The target, NIF system FeS cluster assembly NifU C-terminal domain-containing protein: MINREQVEAVLDKIRPAIQSDGGDVDLINIREDNVIEVRLKGACGTCPMATLTLKAGIERVMKEEIPEVVEVINV

The starting binder, a 78-residue minibinder: HNNTGAARARRRRDRTIAFLIALLILRKVPAEAREHGGIDELVAEVRRRARRVYGYPPDISDDTGRDIIRDVREFFAQ

The site was a helical face of the target with a largely nonpolar floor of I14, A17, I18, L54, G57 and V61. Target D21 lay at one end, and R60, E64 and E65 toward the other. The binder laid helix 1 along this floor through T16, F19, L20, L23 and L24, while helix 3 covered target P16 and S20 and helix 4 met target T53 and R60. All structures and binding effects described here were computed, not measured.

Round 1 applied L23V + F75L to the starting binder, whose L23 lay against target T53 and L54, and F75 against T53 and A56. The calculation showed no real preference, so the parent sequence, meaning the best design so far, stayed the same. V23 only grazed the target, and L75 moved to target L52. Binder R12 gained a salt bridge to target E64 as D71 lost its own to R60, so gains and losses may have cancelled.

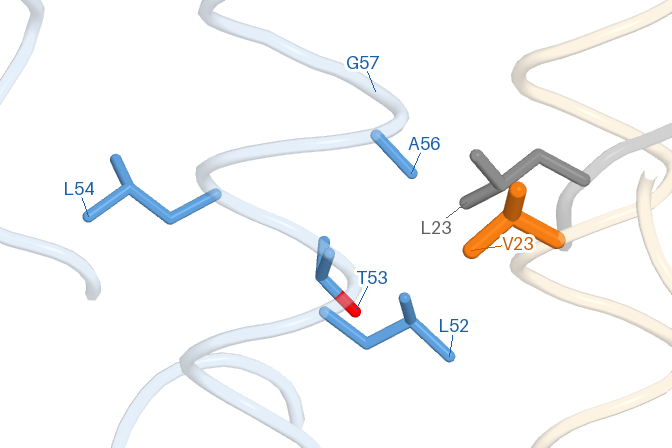
L23V is shown near target T53, L54 and A56, with the old side chain gray, the new one orange and target residues blue. Only one of the repeated predictions is pictured each time, with dashes for its possible hydrogen bonds; the text follows the consensus of the predictions, so the two can differ.

In round 2, R12H + L24H replaced an arginine paired with target E65 and a leucine resting on target A17 and D21. The pair was strongly disfavored by the calculation. The binder could not be placed reliably, leaving no contacts to interpret. Histidine, polar and mostly uncharged, may have been a poor substitute in either role.

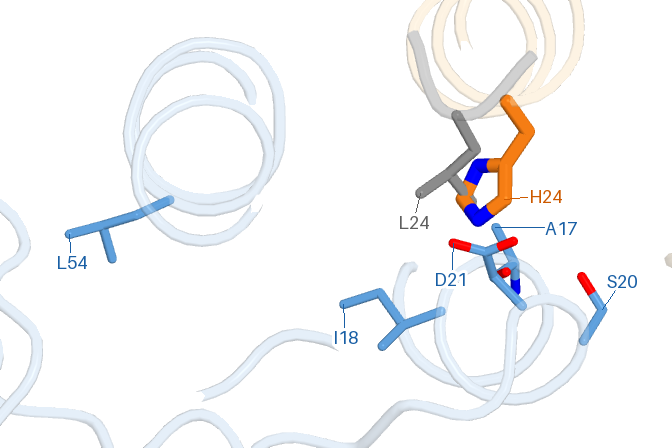
L24H is shown beside target A17, D21 and L54.

Round 3 tried T16Q + L20I, where the threonine had touched target V61 and the leucine target I14, A17 and I18. This was predicted to stabilize the complex and became the parent sequence. Q16 kept V61 and hydrogen-bonded to target E64 and E65, I20 settled between target I14 and V61, and binder I21 reached A17. Glutamine's longer reach or isoleucine's branched shape could have supplied the gain.

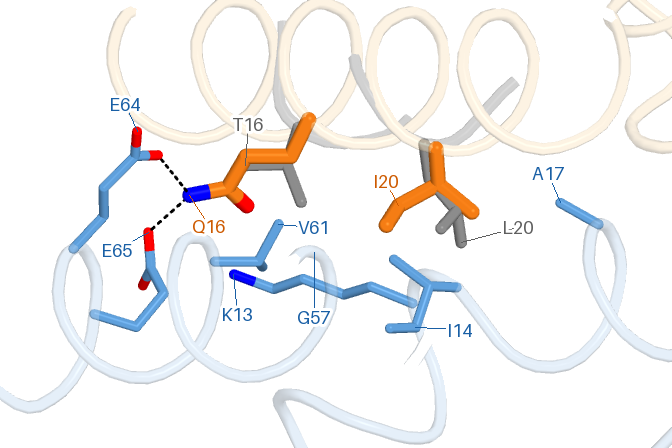
T16Q + L20I is shown with target I14, V61, E64 and E65.

Q16I + K28E, in round 4, altered that hydrogen-bonding glutamine and a lysine salt-bridged to target D21. Predicted stability hardly moved, and the parent was kept. I16 lay against target V61 and E65, and binder F19 picked up V61, while E28 put a negative charge near D21. Extra nonpolar contact perhaps offset the lost polar interactions.

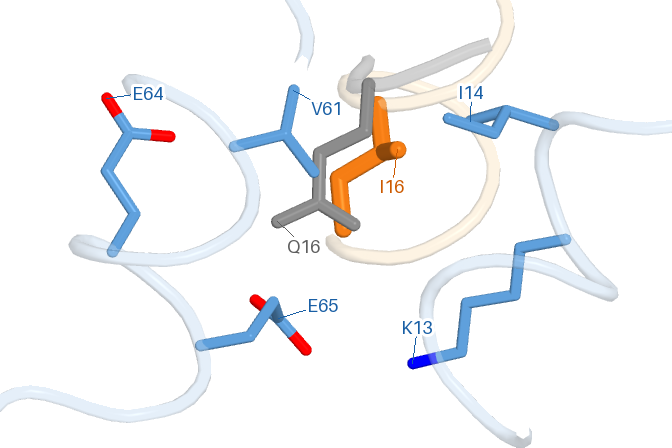
Q16I is shown facing target V61, E64 and E65.

Round 5 made Q16V + L24W, changing the glutamine at target V61, E64 and E65 and the leucine that now touched target A17, D21 and L54. The calculation disfavored it heavily. No dependable binding arrangement emerged. Tryptophan may have been too large for the leucine's space, although the valine's share could not be separated.

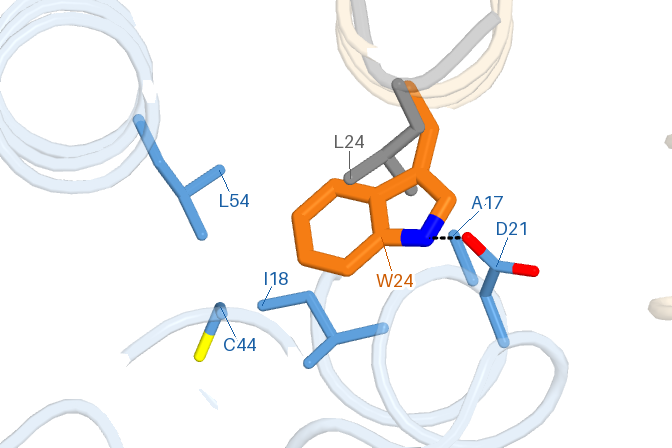
L24W is shown among target A17, D21, C44 and L54.

Round 6 combined Q16T + L23I + R27K. In the parent, Q16 bonded to the target's glutamates, L23 touched target T53 and L54, and R27 paired with target D21. The set was predicted to be about neutral and was not kept. T16 retained only V61 and I23 only L54, but K27 preserved the salt bridge and added target A50, possibly compensating.

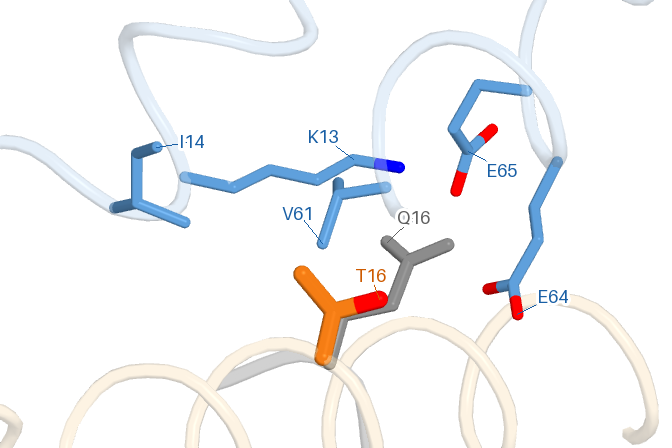
Q16T is shown near target V61, E64 and E65.

In round 7, L24V + R27F changed the leucine over target A17, D21 and L54 along with the arginine paired to D21. These mutations were predicted to destabilize the complex. V24 reached only D21, F27 traded the salt bridge for contact with target A50, and binder L23 lost L54. The shorter valine probably left the floor less well covered, though the phenylalanine may also have been costly.

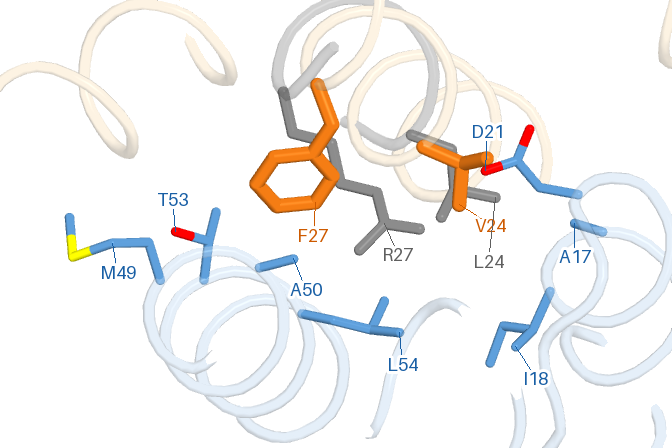
L24V + R27F is shown with target A17, D21, A50 and L54.

Round 8 introduced I20K + F75N. Binder I20 had sat on target I14 and V61, and F75 on target T53, A56 and G57. A large destabilization was predicted, and the binder's position became uncertain. Both mutations made nonpolar contacts polar, and burying a lysine charge against the floor was a likely penalty.

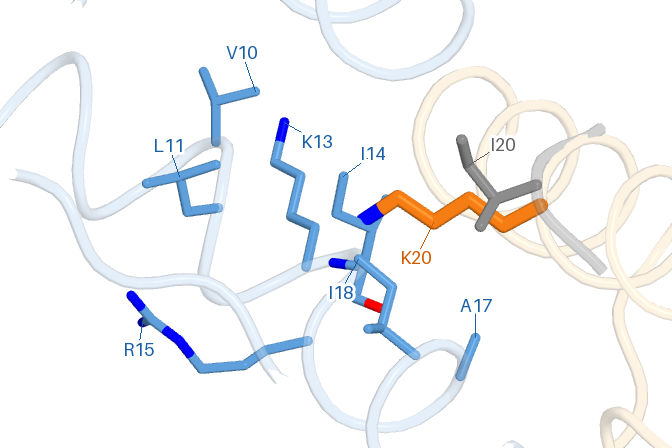
I20K is shown near target I14, A17 and I18, with the variant laid onto the parent's pose.

I20M + V53I followed in round 9, changing the same isoleucine and the helix 3 valine that covered target P16 and S20. The calculation neither favored nor disfavored it, and the parent stood. M20 touched target I14, I18 and G57, and binder I53 added target A17, while several neighboring contacts came and went. Both positions apparently accepted another nonpolar side chain of similar size.

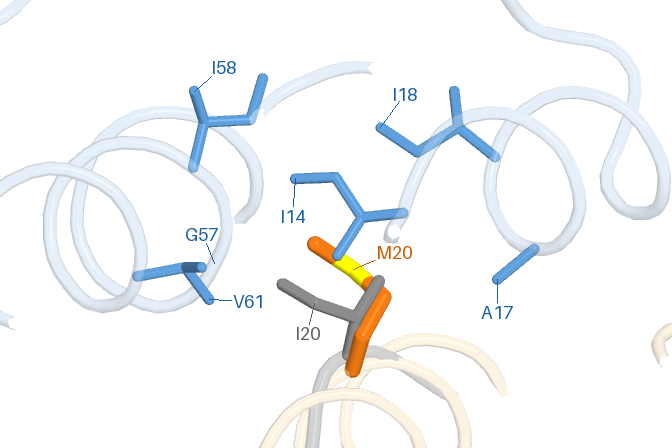
I20M is shown among target I14, I18, G57 and V61.

Round 10 tested Q16N + L24R, shortening the side chain bonded to target E64 and E65 and replacing the leucine on target A17, D21 and L54. The variant was disfavored by the calculation. N16 kept the hydrogen bonds, and R24 formed a salt bridge with D21 but gave up A17 and L54. Binder L23 lost L54 too, suggesting that a new ion pair did not repay the lost nonpolar contact.

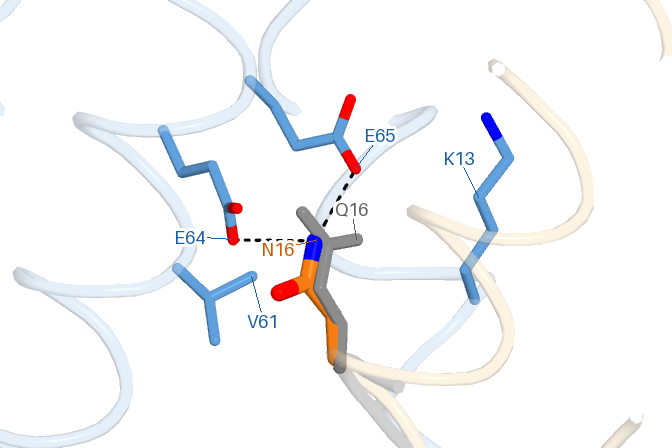
Q16N is shown beside target V61, E64 and E65.

In round 11, Q16L + R27E replaced the glutamine bonded to target E64 and E65 and the arginine paired with target D21. The calculation favored the combination, making it the parent sequence. L16 lay on target V61 and E65, binder F19 gained V61, and E27 rested against target A50 and T53. Better coverage of V61 may have helped, and the salt bridge from position 27 appeared dispensable.

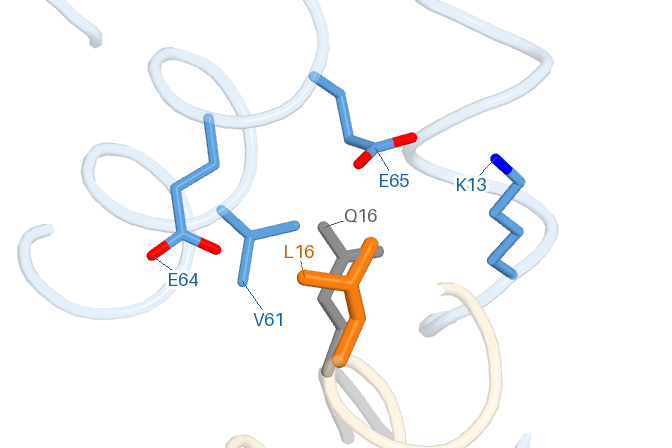
Q16L is shown with target K13, V61, E64 and E65.

Round 12 made I20L + V53T, at the isoleucine touching target I14 and V61 and the valine touching target P16 and S20. This was predicted to destabilize the complex. L20 exchanged V61 for target I18, binder L24 lost target A17, and the new threonine kept the valine's partners. A preference for isoleucine over leucine would agree with round 3, but the threonine's polarity could also have mattered.

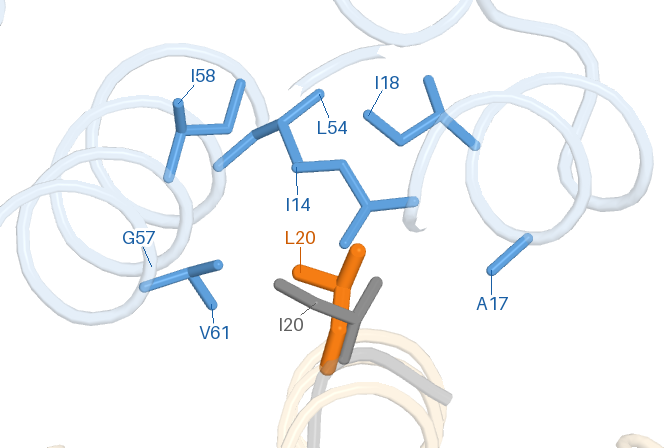
I20L is shown among target I14, I18 and V61.

Round 13 brought R12Y + I20Y + R49K. Binder R12 and R49 had formed salt bridges with target E65 and D21, respectively, and I20 had touched target I14 and V61. The set was predicted to destabilize the complex severely. Y12 found no lasting partner, K49 kept its bridge, and Y20 spread across target I14, I18, L54, G57 and I58. Binder F19, I21 and L24 all lost contacts, so the ring at position 20 may have wedged its neighbors away, on top of any cost of losing R12.

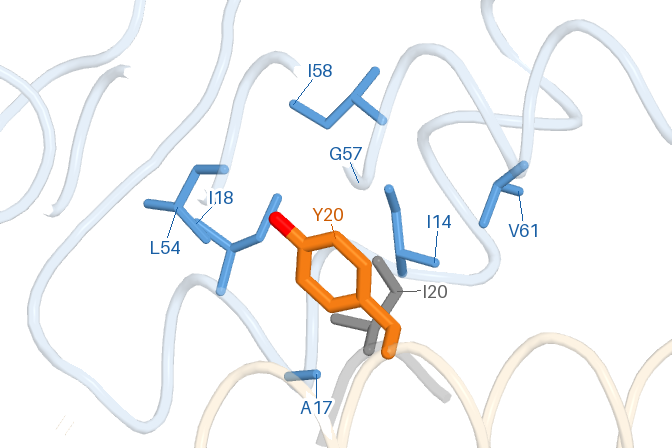
I20Y is shown with target I14, I18, L54, G57 and I58.

In round 14, L23I + K28R + F75I changed a leucine on target T53, a lysine paired with target D21 and a phenylalanine over target A56 and G57. The trio was favored by the calculation and carried forward. I23 and I75 both met T53, while R28 kept the salt bridge and added a hydrogen bond to the D21 backbone. Binder R15 also paired with target E64, and I20 reached G57, although binder E27 now lay near the like-charged D21. Arginine's additional hydrogen bonding was one plausible contributor.

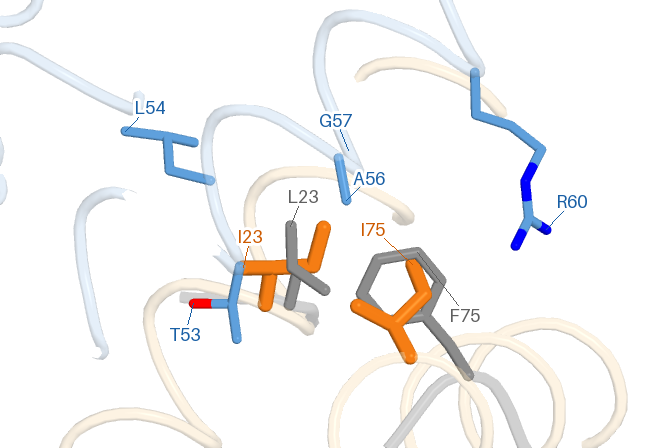
L23I + F75I is shown around target T53, A56 and G57.

Round 15 tried L16Q + A50F. The leucine had rested on target V61 and E65, whereas binder A50 had no consistent target contact. The pair was predicted to stabilize the complex and became the parent sequence. Q16 kept the leucine's contacts and hydrogen-bonded to target K13, E64 and E65, as suits an amide that both donates and accepts. F50 still did not engage the target, but an indirect effect within the binder could not be excluded.

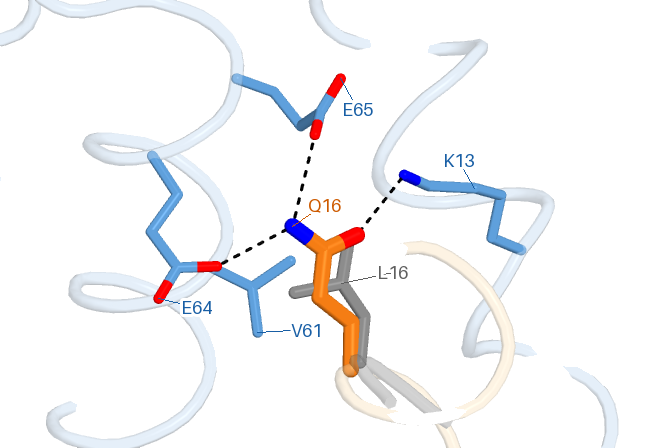
L16Q is shown facing target K13, V61, E64 and E65.

I20V + R49L, in round 16, trimmed an isoleucine that by now touched target I14, G57, I58 and V61, and replaced an arginine paired with target D21. The calculation was essentially indifferent, so the parent remained. V20 held only I14, L49 left the interface, and binder R12 gained a hydrogen bond to the backbone of target E64. The contacts did not readily explain why the losses cost so little.

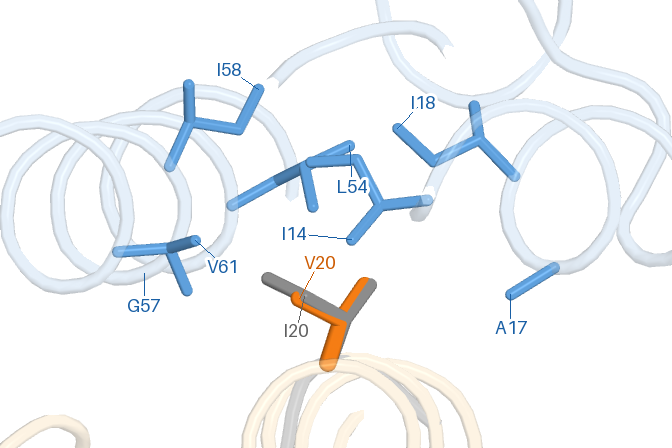
I20V is shown among target I14, G57, I58 and V61.

Round 17 made E27F + R28E. Binder E27 had touched target A50 and hydrogen-bonded to T53, and R28 had held target D21 by both side chain and backbone. The calculation disfavored the change. F27 lay on target M49, A50 and T53, E28 faced D21 with the same charge, and binder L24 lost target L54. Repulsion may have contributed, but glutamate at 28 had been tolerated in round 4, while phenylalanine at 27 had also accompanied a loss in round 7.

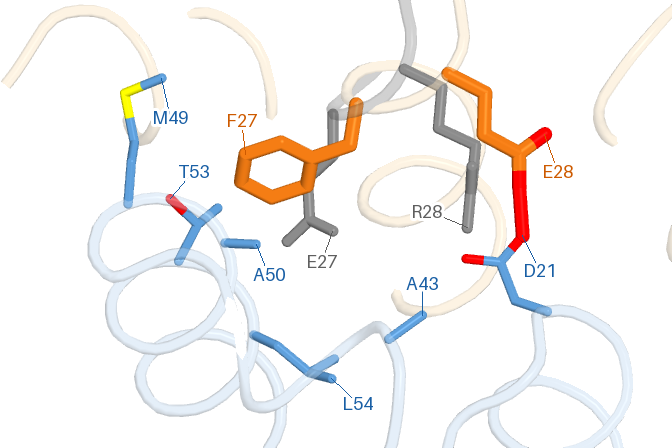
E27F + R28E is shown with target D21, M49, A50 and T53.

The best design overall came from round 15, and the calculation favored it over the start by a wide margin. It carried T16Q + L20I + L23I + R27E + K28R + A50F + F75I, and its interface was predicted with confidence.

Its sequence: HNNTGAARARRRRDRQIAFIIAILILERVPAEAREHGGIDELVAEVRRRFRRVYGYPPDISDDTGRDIIRDVREIFAQ

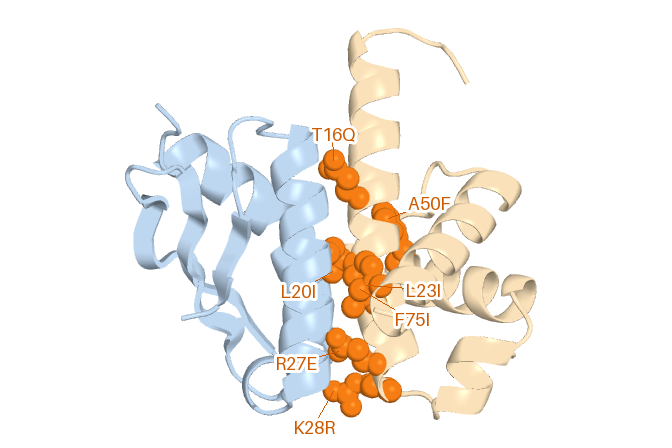
The whole final complex is shown with the target pale blue, the binder pale orange and side chains that differ from the start as orange spheres.

Because mutations always came in groups, the preferences of individual positions remained inferences. The predictions favored a helix with a nonpolar center, in which binder F19, I20, I23 and L24 covered target I14, A17, T53, L54, G57 and V61. Position 20 did best with isoleucine and tolerated methionine or valine, whereas variants with lysine or tyrosine fared very poorly. Position 24 was best left as leucine, since every variant with histidine, tryptophan, valine or arginine there was disfavored. On the flanks, the favored design placed binder V53 and Y54 around target P16, and I75 and F76 against target T53.

At the ends of the site, the predictions favored mainly polar partners. Binder R12 and R15 paired with target E65 and E64, and both variants lacking R12 fell sharply. Position 16 was permissive, with glutamine in the best design covering target V61 while bonding to the charged rim. Near target D21, the favored combination was arginine at binder position 28 with glutamate at 27, where phenylalanine was best avoided. Adding a salt bridge to D21 at the expense of the nonpolar center was not favored.